# Side-chain requirements of a nanobody against an AraC/XylS-type helix-turn-helix protein

The site considered here, on an HTH AraC/XylS-type domain-containing protein from Microbacterium sp. Root61, is a largely helical surface where nonpolar side chains lie among charged ones. A binder must cover the nonpolar parts without stripping water from the charged groups and leaving them unpaired. All effects on binding described below, like the structures themselves, are computed predictions rather than laboratory measurements.

Target sequence: MSDGRSAASHAEASIQPPDALVRAMAIAVIRTRHRDPSFSVEVLAHELHVSVRHLHRCFAGHESVGRLIARSRALAAEMLLIHDPAASNGEIALRAGFSSPATMRAHLQRHTGNTPRELRQALTATGRDAGSAPASSAA

Starting nanobody (VHH): QVQLQESGGGLVQAGGSLRLSCKASGIILADAFDTWYRQAPGKERELVALIEAEDFPFTVDSVKGRFTISRDNVQNTVYLEMNNLKPEDTAVYYCDAYDGEIIFNYWGQGTQVTVSS

Here is the predicted structure of the unmutated complex.
């Protein structure tokens, strides 16, 4: 007869704590979406059919959802700076999902302890070689 | 190094069934979130199902009751059983594993599922 109603429009009492499931789903979505500059906590909440307030509550006591997104972007930017050091900060910021190079720089400092310049020099030119340590990258 | 190999896709009539497999090496799937995603042409990659380290499965509403995720810890393989397939299930299906580290470029070629009406 009618289309199914959205589960989010019905309050369902649950003995199970739904917070852990929401966190697992959020992490899975962040995994695929963090490099999209338009992806946000608001977009994530909409995709999970929960309010932003509910999503934040699910991460209480854990790394916040906003920090997790920013850290994921910072690690992506770190890898891009190391492996494509000729690309501009603006280009790398966009590819990593940051709105600007200034935002990228702030989160790189916070989450990796490094500036873009330092990361560009990590494996290139006469800087310290990786030596026997393997490069850190996805297979 | 970590490698994930998807297989089991194909062409099937609506109402049919397929079983996808994701065999892993270099990572222990029992210790990870194991996830199936799909990407239809012109759409973004989306979550389909996950199974966490304690074998608690989840599927999204659009496939609930039709798809089942499971894991064989001996063979280090995750499966997606797909029943009552519909044309809207047509997509490339990818598996992924997350063990507490973020892996930025860990998508394989996936396996194509095509459901004809």
């Amino acid at each position: 007869m009618s289309d199914g109603r959205s589960a989010a429009s019905h309050a369902e009492a649950s003995i199970q704590p739904p917070d852990a499931l929401v966190r697992a789903m959020a992490i899975a979505v962040i995994r695929t979406r963090h490099r999209d500059p338009s992806f946000s906590v608001e977009v994530l909440a909409h995709e999970l059919h929960v309010s932003v307030r509910h999503l934040h509550r699910c991460f209480a006591g854990h790394e916040s959802v906003g920090r997790l997104i920013a850290r994921s972007r910072a690690l992506a930017a770190e890898m891009l700076l190391i492996h494509d050091p000729a690309a501009s900060n603006g280009e790398i910021a966009l590819r990593a999902g940051f709105s600007s190079p200034a935002t990228m720089r702030a989160h790189l400092q916070r989450h990796t302890g490094n500036t873009p310049r330092e990361l560009r020099q990590a494996l290139t030119a006469t800087g310290r070689d990786a030596g026997s340590a393997p490069a850190s990258s996805a297979a | 190094q970590v490698q994930l190999q998807e297989s089991g896709g194909g062409l099937v009539q609506a109402g049919g069934s397929l079983r996808l497999s994701c065999k892993a090496s270099g990572i222990i799937l029992a210790d990870a979130f194991d996830t199936w995603y799909r990407q239809a042409p012109g759409k973004e990659r989306e979550l389909v199902a996950l199974i966490e380290a304690e074998d608690f499965p989840f599927t999204v509403d659009s496939v609930k009751g039709r798809f089942t995720i499971s894991r064989d810890n001996v063979q280090n393989t995750v499966y997606l059983e797909m029943n009552n397939l519909k044309p809207e299930d047509t997509a490339v299906y990818y598996c992924d594993a997350y063990d507490g580290e973020i892996i930025f470029n860990y998508w394989g070629q996936g396996t194509q599922v095509t459901v004809s009406s």

Residues are numbered sequentially along each chain, not by an antibody scheme. Each round makes one swap in the working design, the best-ranked nanobody up to that point, and is judged against it.

## 1. D96N

Binder Asp96, in CDR3, lies against target Arg31 and forms a salt bridge with it. The swap to asparagine is strongly disfavored by the calculation, and the starting sequence remains the working design. The variant has no reliable placement on the target. Asparagine is similar in size but neutral, so the likely cause is the loss of a well-placed ion pair.

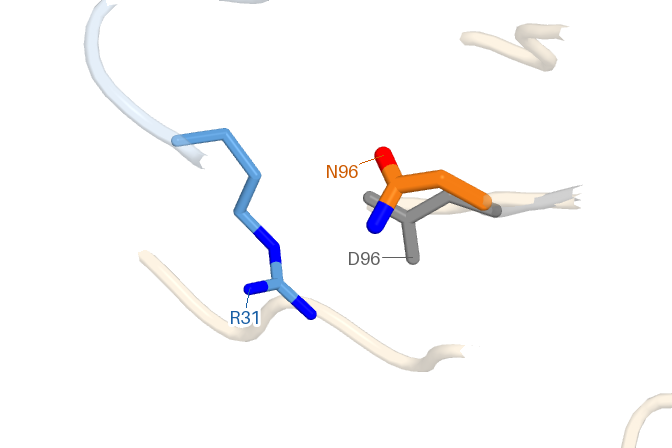
D96N beside target Arg31, with the old side chain in gray, the new one in orange and the target in blue. These views use one predicted model apiece and draw its polar contacts as dashes; only those that persist from model to model count as bonds in the text.

## 2. F58D

Aspartate replaces binder Phe58, a CDR2 residue resting on target Leu21 and Met25. This variant is expected to be a much weaker binder and is set aside. Its position is uncertain, but a carboxylate is presumably a poor substitute for a ring covering nonpolar side chains.

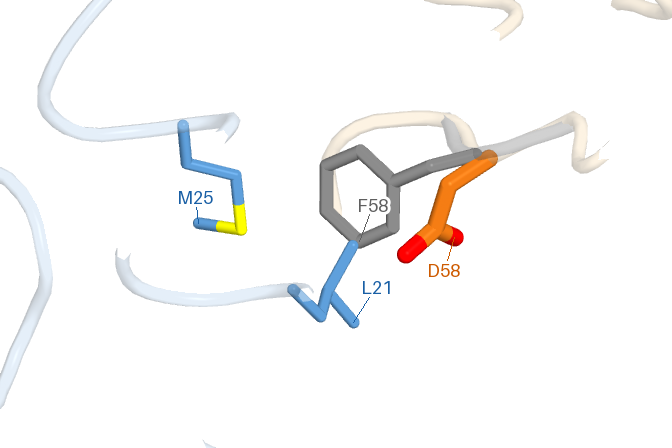
F58D with target Leu21 and Met25.

## 3. I103G

Binder Ile103 in CDR3, whose backbone hydrogen-bonds to target Arg31, becomes glycine. The calculation disfavors the swap heavily and yields no dependable complex, so isoleucine stays. Glycine can make the same backbone bond, which suggests that the loss comes from missing side-chain bulk or added loop flexibility.

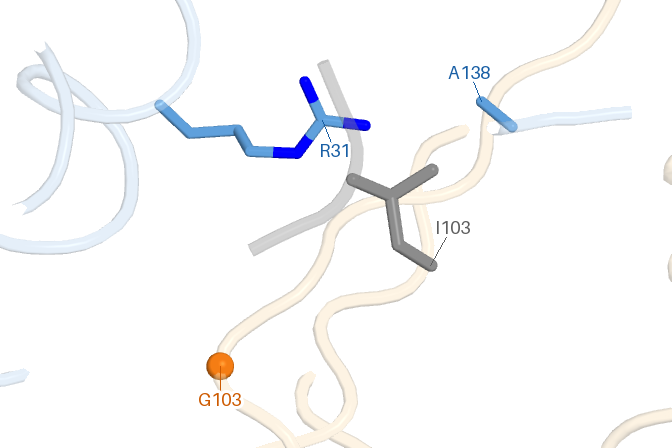
I103G with target Arg31 and Ala138.

## 4. N105D

This round puts aspartate in place of binder Asn105, a CDR3 residue with no consistent target contact. The variant is expected to be a stronger binder and becomes the working design.

Asp105 forms a salt bridge with target Arg35, and the nanobody shifts. Binder Tyr37 now meets target Arg31, while target Arg71 gains contact with binder Ile103 and a hydrogen bond to the backbone of binder Glu101. Binder Ile102 leaves target Ser72, and Ile103 loses its backbone bond to target Arg31. Negative charge beside an arginine-rich surface plausibly helps, although the rearranged contacts may also contribute.

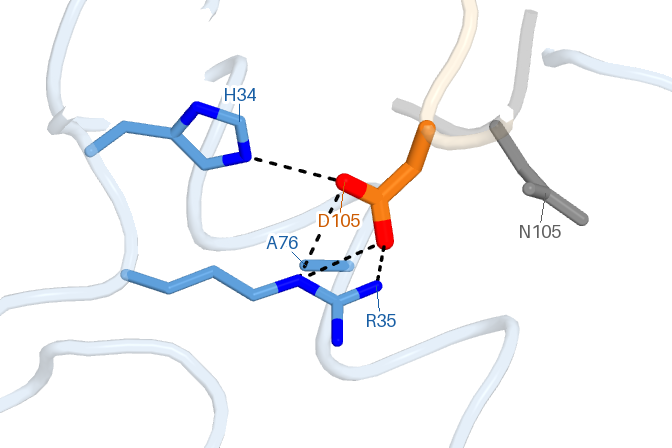
N105D with target His34, Arg35 and Ala76.

## 5. D96E

Binder Asp96, still paired with target Arg31, is lengthened to glutamate. A much weaker binder is expected, and aspartate is retained. No trustworthy arrangement emerges even though the charge is preserved. Together with D96N, this implies that the position needs both the negative charge and the short reach of aspartate.

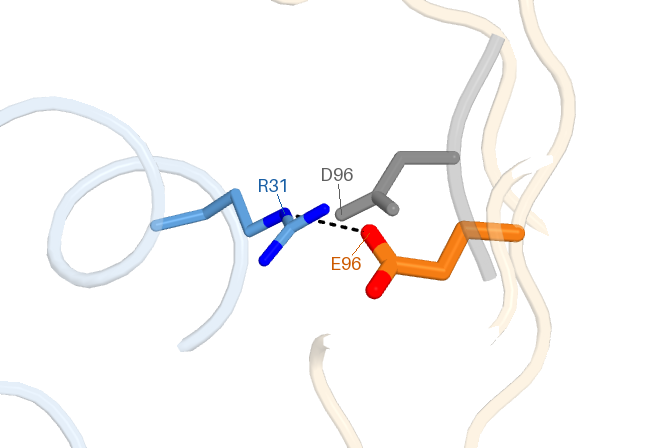
D96E beside target Arg31.

## 6. F104E

In the working design, binder Phe104 of CDR3 only grazes target Arg31. Glutamate here is disfavored by a wide margin in the calculation and is not kept. The complex is poorly defined, and so slight a contact does not explain the loss. The ring may support the shape of the loop.

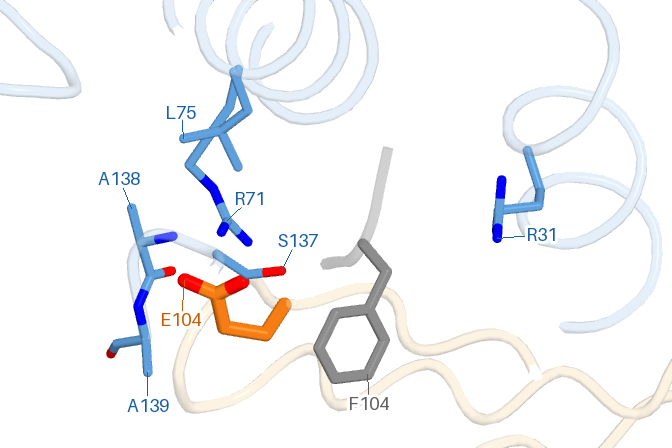
F104E with target residues including Arg31, Arg71 and Leu75.

## 7. G100Y

Tyrosine replaces binder Gly100, a CDR3 residue in marginal contact with target Arg71. The result is expected to be a far weaker binder, so glycine remains. No new contacts can be assigned with confidence. The loop may need a backbone conformation that suits glycine, or may lack room for a ring.

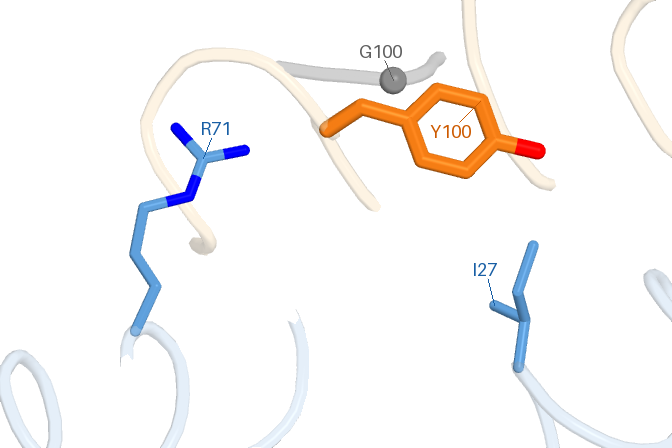
G100Y with target Ile27 and Arg71.

## 8. Y98E

Binder Tyr98 in CDR3 lies across target Ile27 and Leu68 and is swapped for glutamate. The calculation strongly disfavors this variant, which is dropped. It finds no settled position, probably because a flexible, polar side chain cannot replace the broad ring face over these aliphatic residues.

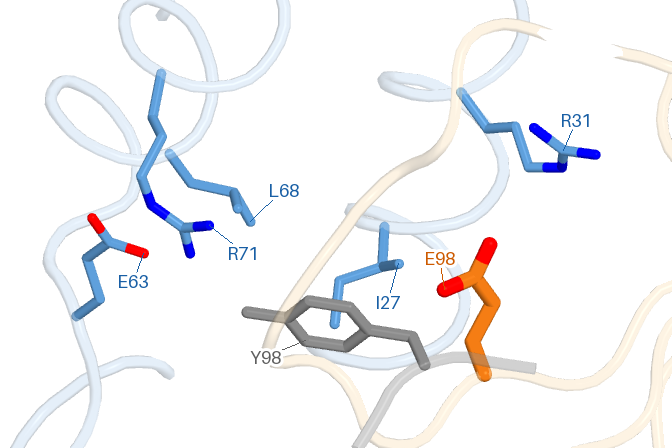
Y98E with target Ile27, Arg31, Glu63, Leu68 and Arg71.

## 9. L50W

Binder Leu50 of CDR2, which touches target Ala24 and Met25, is enlarged to tryptophan. Much weaker binding is expected, and the working design is unchanged. The variant cannot be placed reliably. Both residues are hydrophobic, so size or shape is the likely difficulty, with the indole too bulky for the space against the helix.

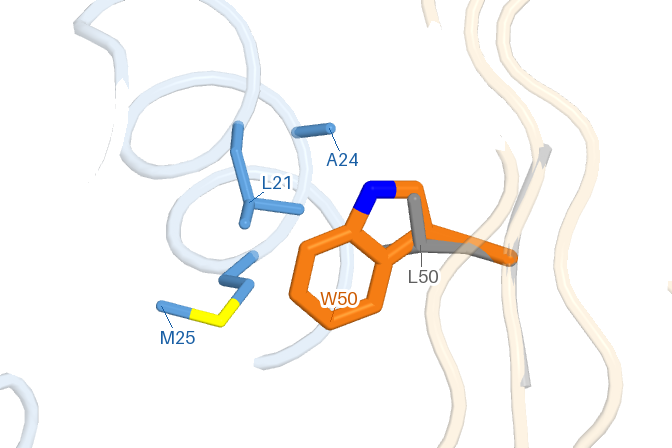
L50W with target Leu21, Ala24 and Met25.

## 10. E101S

Serine takes the place of binder Glu101 in CDR3, whose backbone hydrogen-bonds to target Arg71. The calculation is essentially indifferent, and the working design keeps glutamate. The nanobody shifts, but Ser101 makes the same bond. A contact through the main chain presumably asks little of the side chain here.

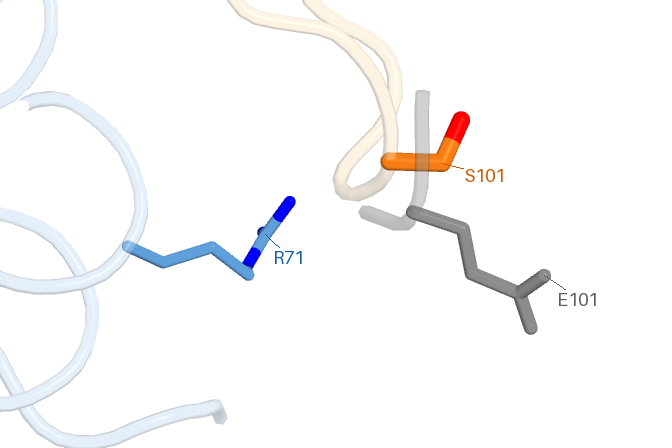
E101S beside target Arg71.

## 11. F33Y

Binder Phe33 in CDR1 sits on target Ala24 and Ile27, and the swap to tyrosine adds a hydroxyl to its ring. This change is favored by the calculation and is carried forward with N105D.

Tyr33 keeps the nonpolar contacts and adds a hydrogen bond to target Arg23. The nanobody also shifts, and binder Asp105 gains a hydrogen bond to the backbone of target Ala76. The benefit probably comes from reaching a polar partner without giving up the fit of the ring.

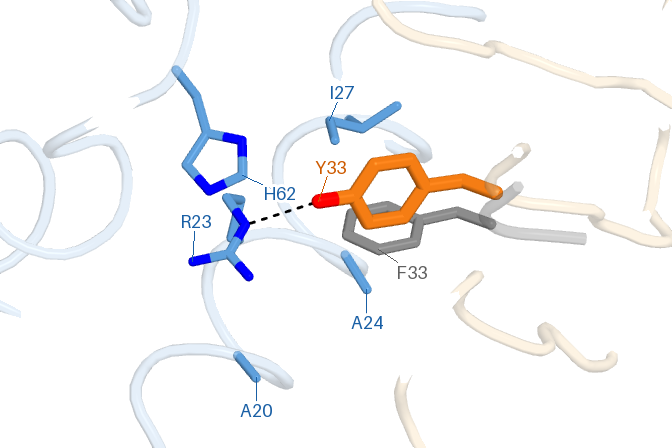
F33Y with target Ala20, Arg23, Ala24, Ile27 and His62.

## 12. Y98Q

Binder Tyr98, which now hydrogen-bonds to target Glu63 as well as covering Ile27 and Leu68, becomes glutamine. The variant is expected to bind far more weakly and is not adopted. Its binding geometry is unresolved. Since neutral glutamine fares badly, as glutamate does, loss of the ring is a likelier explanation than charge alone.

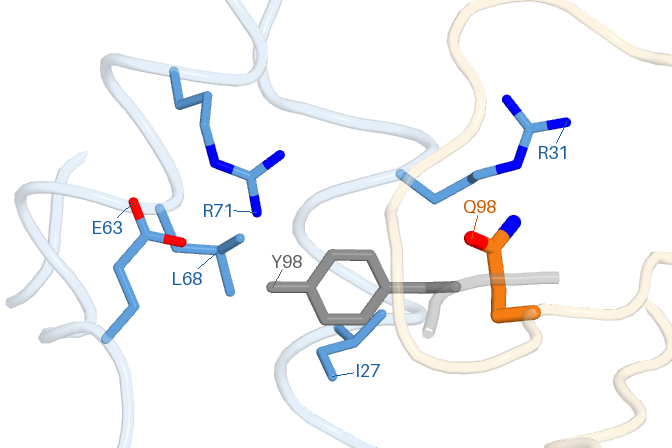
Y98Q with target Ile27, Arg31, Glu63, Leu68 and Arg71.

## 13. I103E

Glutamate replaces binder Ile103, which at this stage rests against target Arg71 and Leu75. The calculation disfavors the swap sharply, leaving isoleucine in place. No credible complex results. Although glutamate could in principle pair with the arginine, the position appears to need nonpolar bulk against the leucine and the hydrocarbon part of the arginine.

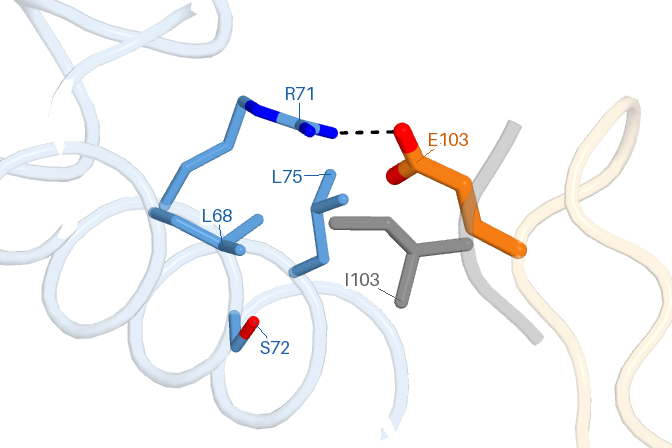
I103E with target Leu68, Arg71, Ser72 and Leu75.

## 14. E52Y

Binder Glu52 in CDR2, which only brushes target Ala20 and Ala24, is swapped for tyrosine. A stronger binder is expected, and the swap joins the working design. Tyr52 lies against target Ala20, Leu21 and Ala24. The small alanines probably leave room for a flat ring, and removing a charge from this nonpolar patch may also help.

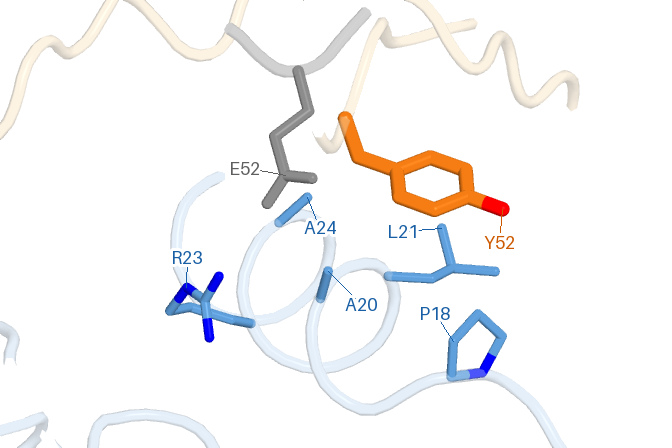
E52Y with target Pro18, Ala20, Leu21, Arg23 and Ala24.

## 15. I103G

Glycine again replaces binder Ile103, which now contacts target Arg71 and Leu75, unlike in round 3. The swap is strongly disfavored by the calculation and is discarded. The variant lacks a well-defined position. Taken together, the swaps here suggest that a branched, nonpolar side chain supports both the loop and its fit to the target.

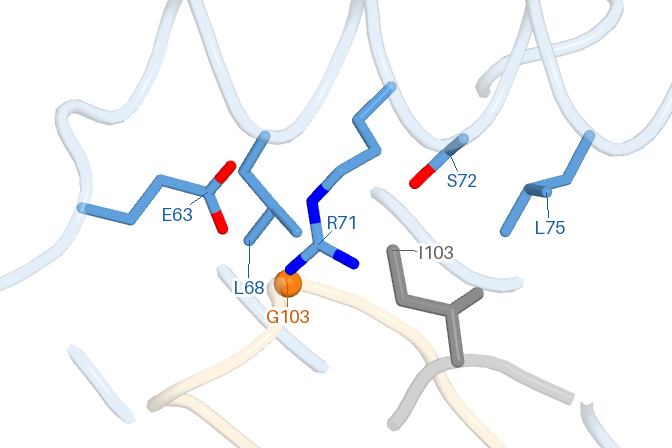
I103G with target Glu63, Leu68, Arg71, Ser72 and Leu75.

## What the predictions favor

The best design of the series carries F33Y, E52Y and N105D. It has a confidently predicted interface and is expected to be a much stronger binder than the starting nanobody.

Final sequence: QVQLQESGGGLVQAGGSLRLSCKASGIILADAYDTWYRQAPGKERELVALIYAEDFPFTVDSVKGRFTISRDNVQNTVYLEMNNLKPEDTAVYYCDAYDGEIIFDYWGQGTQVTVSS

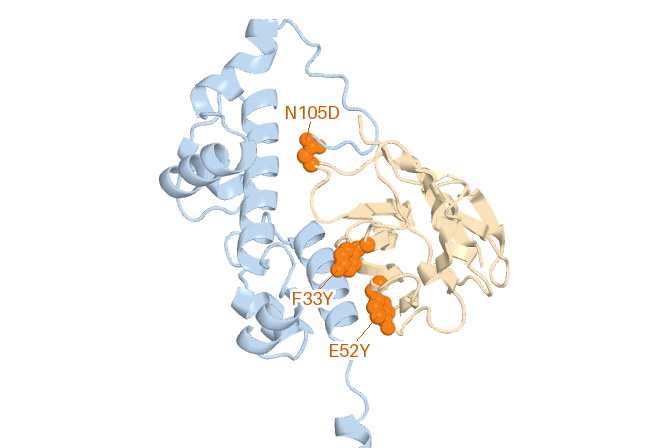
The final complex, with the target in pale blue, the binder in pale orange and the side chains that differ from the start as orange spheres.

The predictions favor aromatic and aliphatic cover for the target helix running from Ala20 to Thr32. Binder Tyr33, Leu50, Tyr52, Phe58 and Tyr98 supply it, along with framework Tyr37, Leu47 and Trp107, which are not varied here. Tyrosine suits places where its ring covers nonpolar surface while its hydroxyl reaches a partner such as target Arg23 or Glu63. Binder Ile103 extends the nonpolar contact to target Arg71 and Leu75.

Negative charge is favored at particular positions. Binder position 96 calls for aspartate, rather than asparagine or glutamate, opposite target Arg31. Aspartate is also preferred to asparagine at binder position 105, although in the final complex it lies against target Leu75 and Met79 and its earlier salt bridge is no longer seen. Binder position 101 interacts through its backbone and tolerates serine.

Despite the target's many arginines, the predictions argue against acidic replacements for binder Phe58, Tyr98, Ile103 and Phe104. They also disfavor removing the ring at binder position 98 or the side chain at 103, and placing large rings at 50 or 100.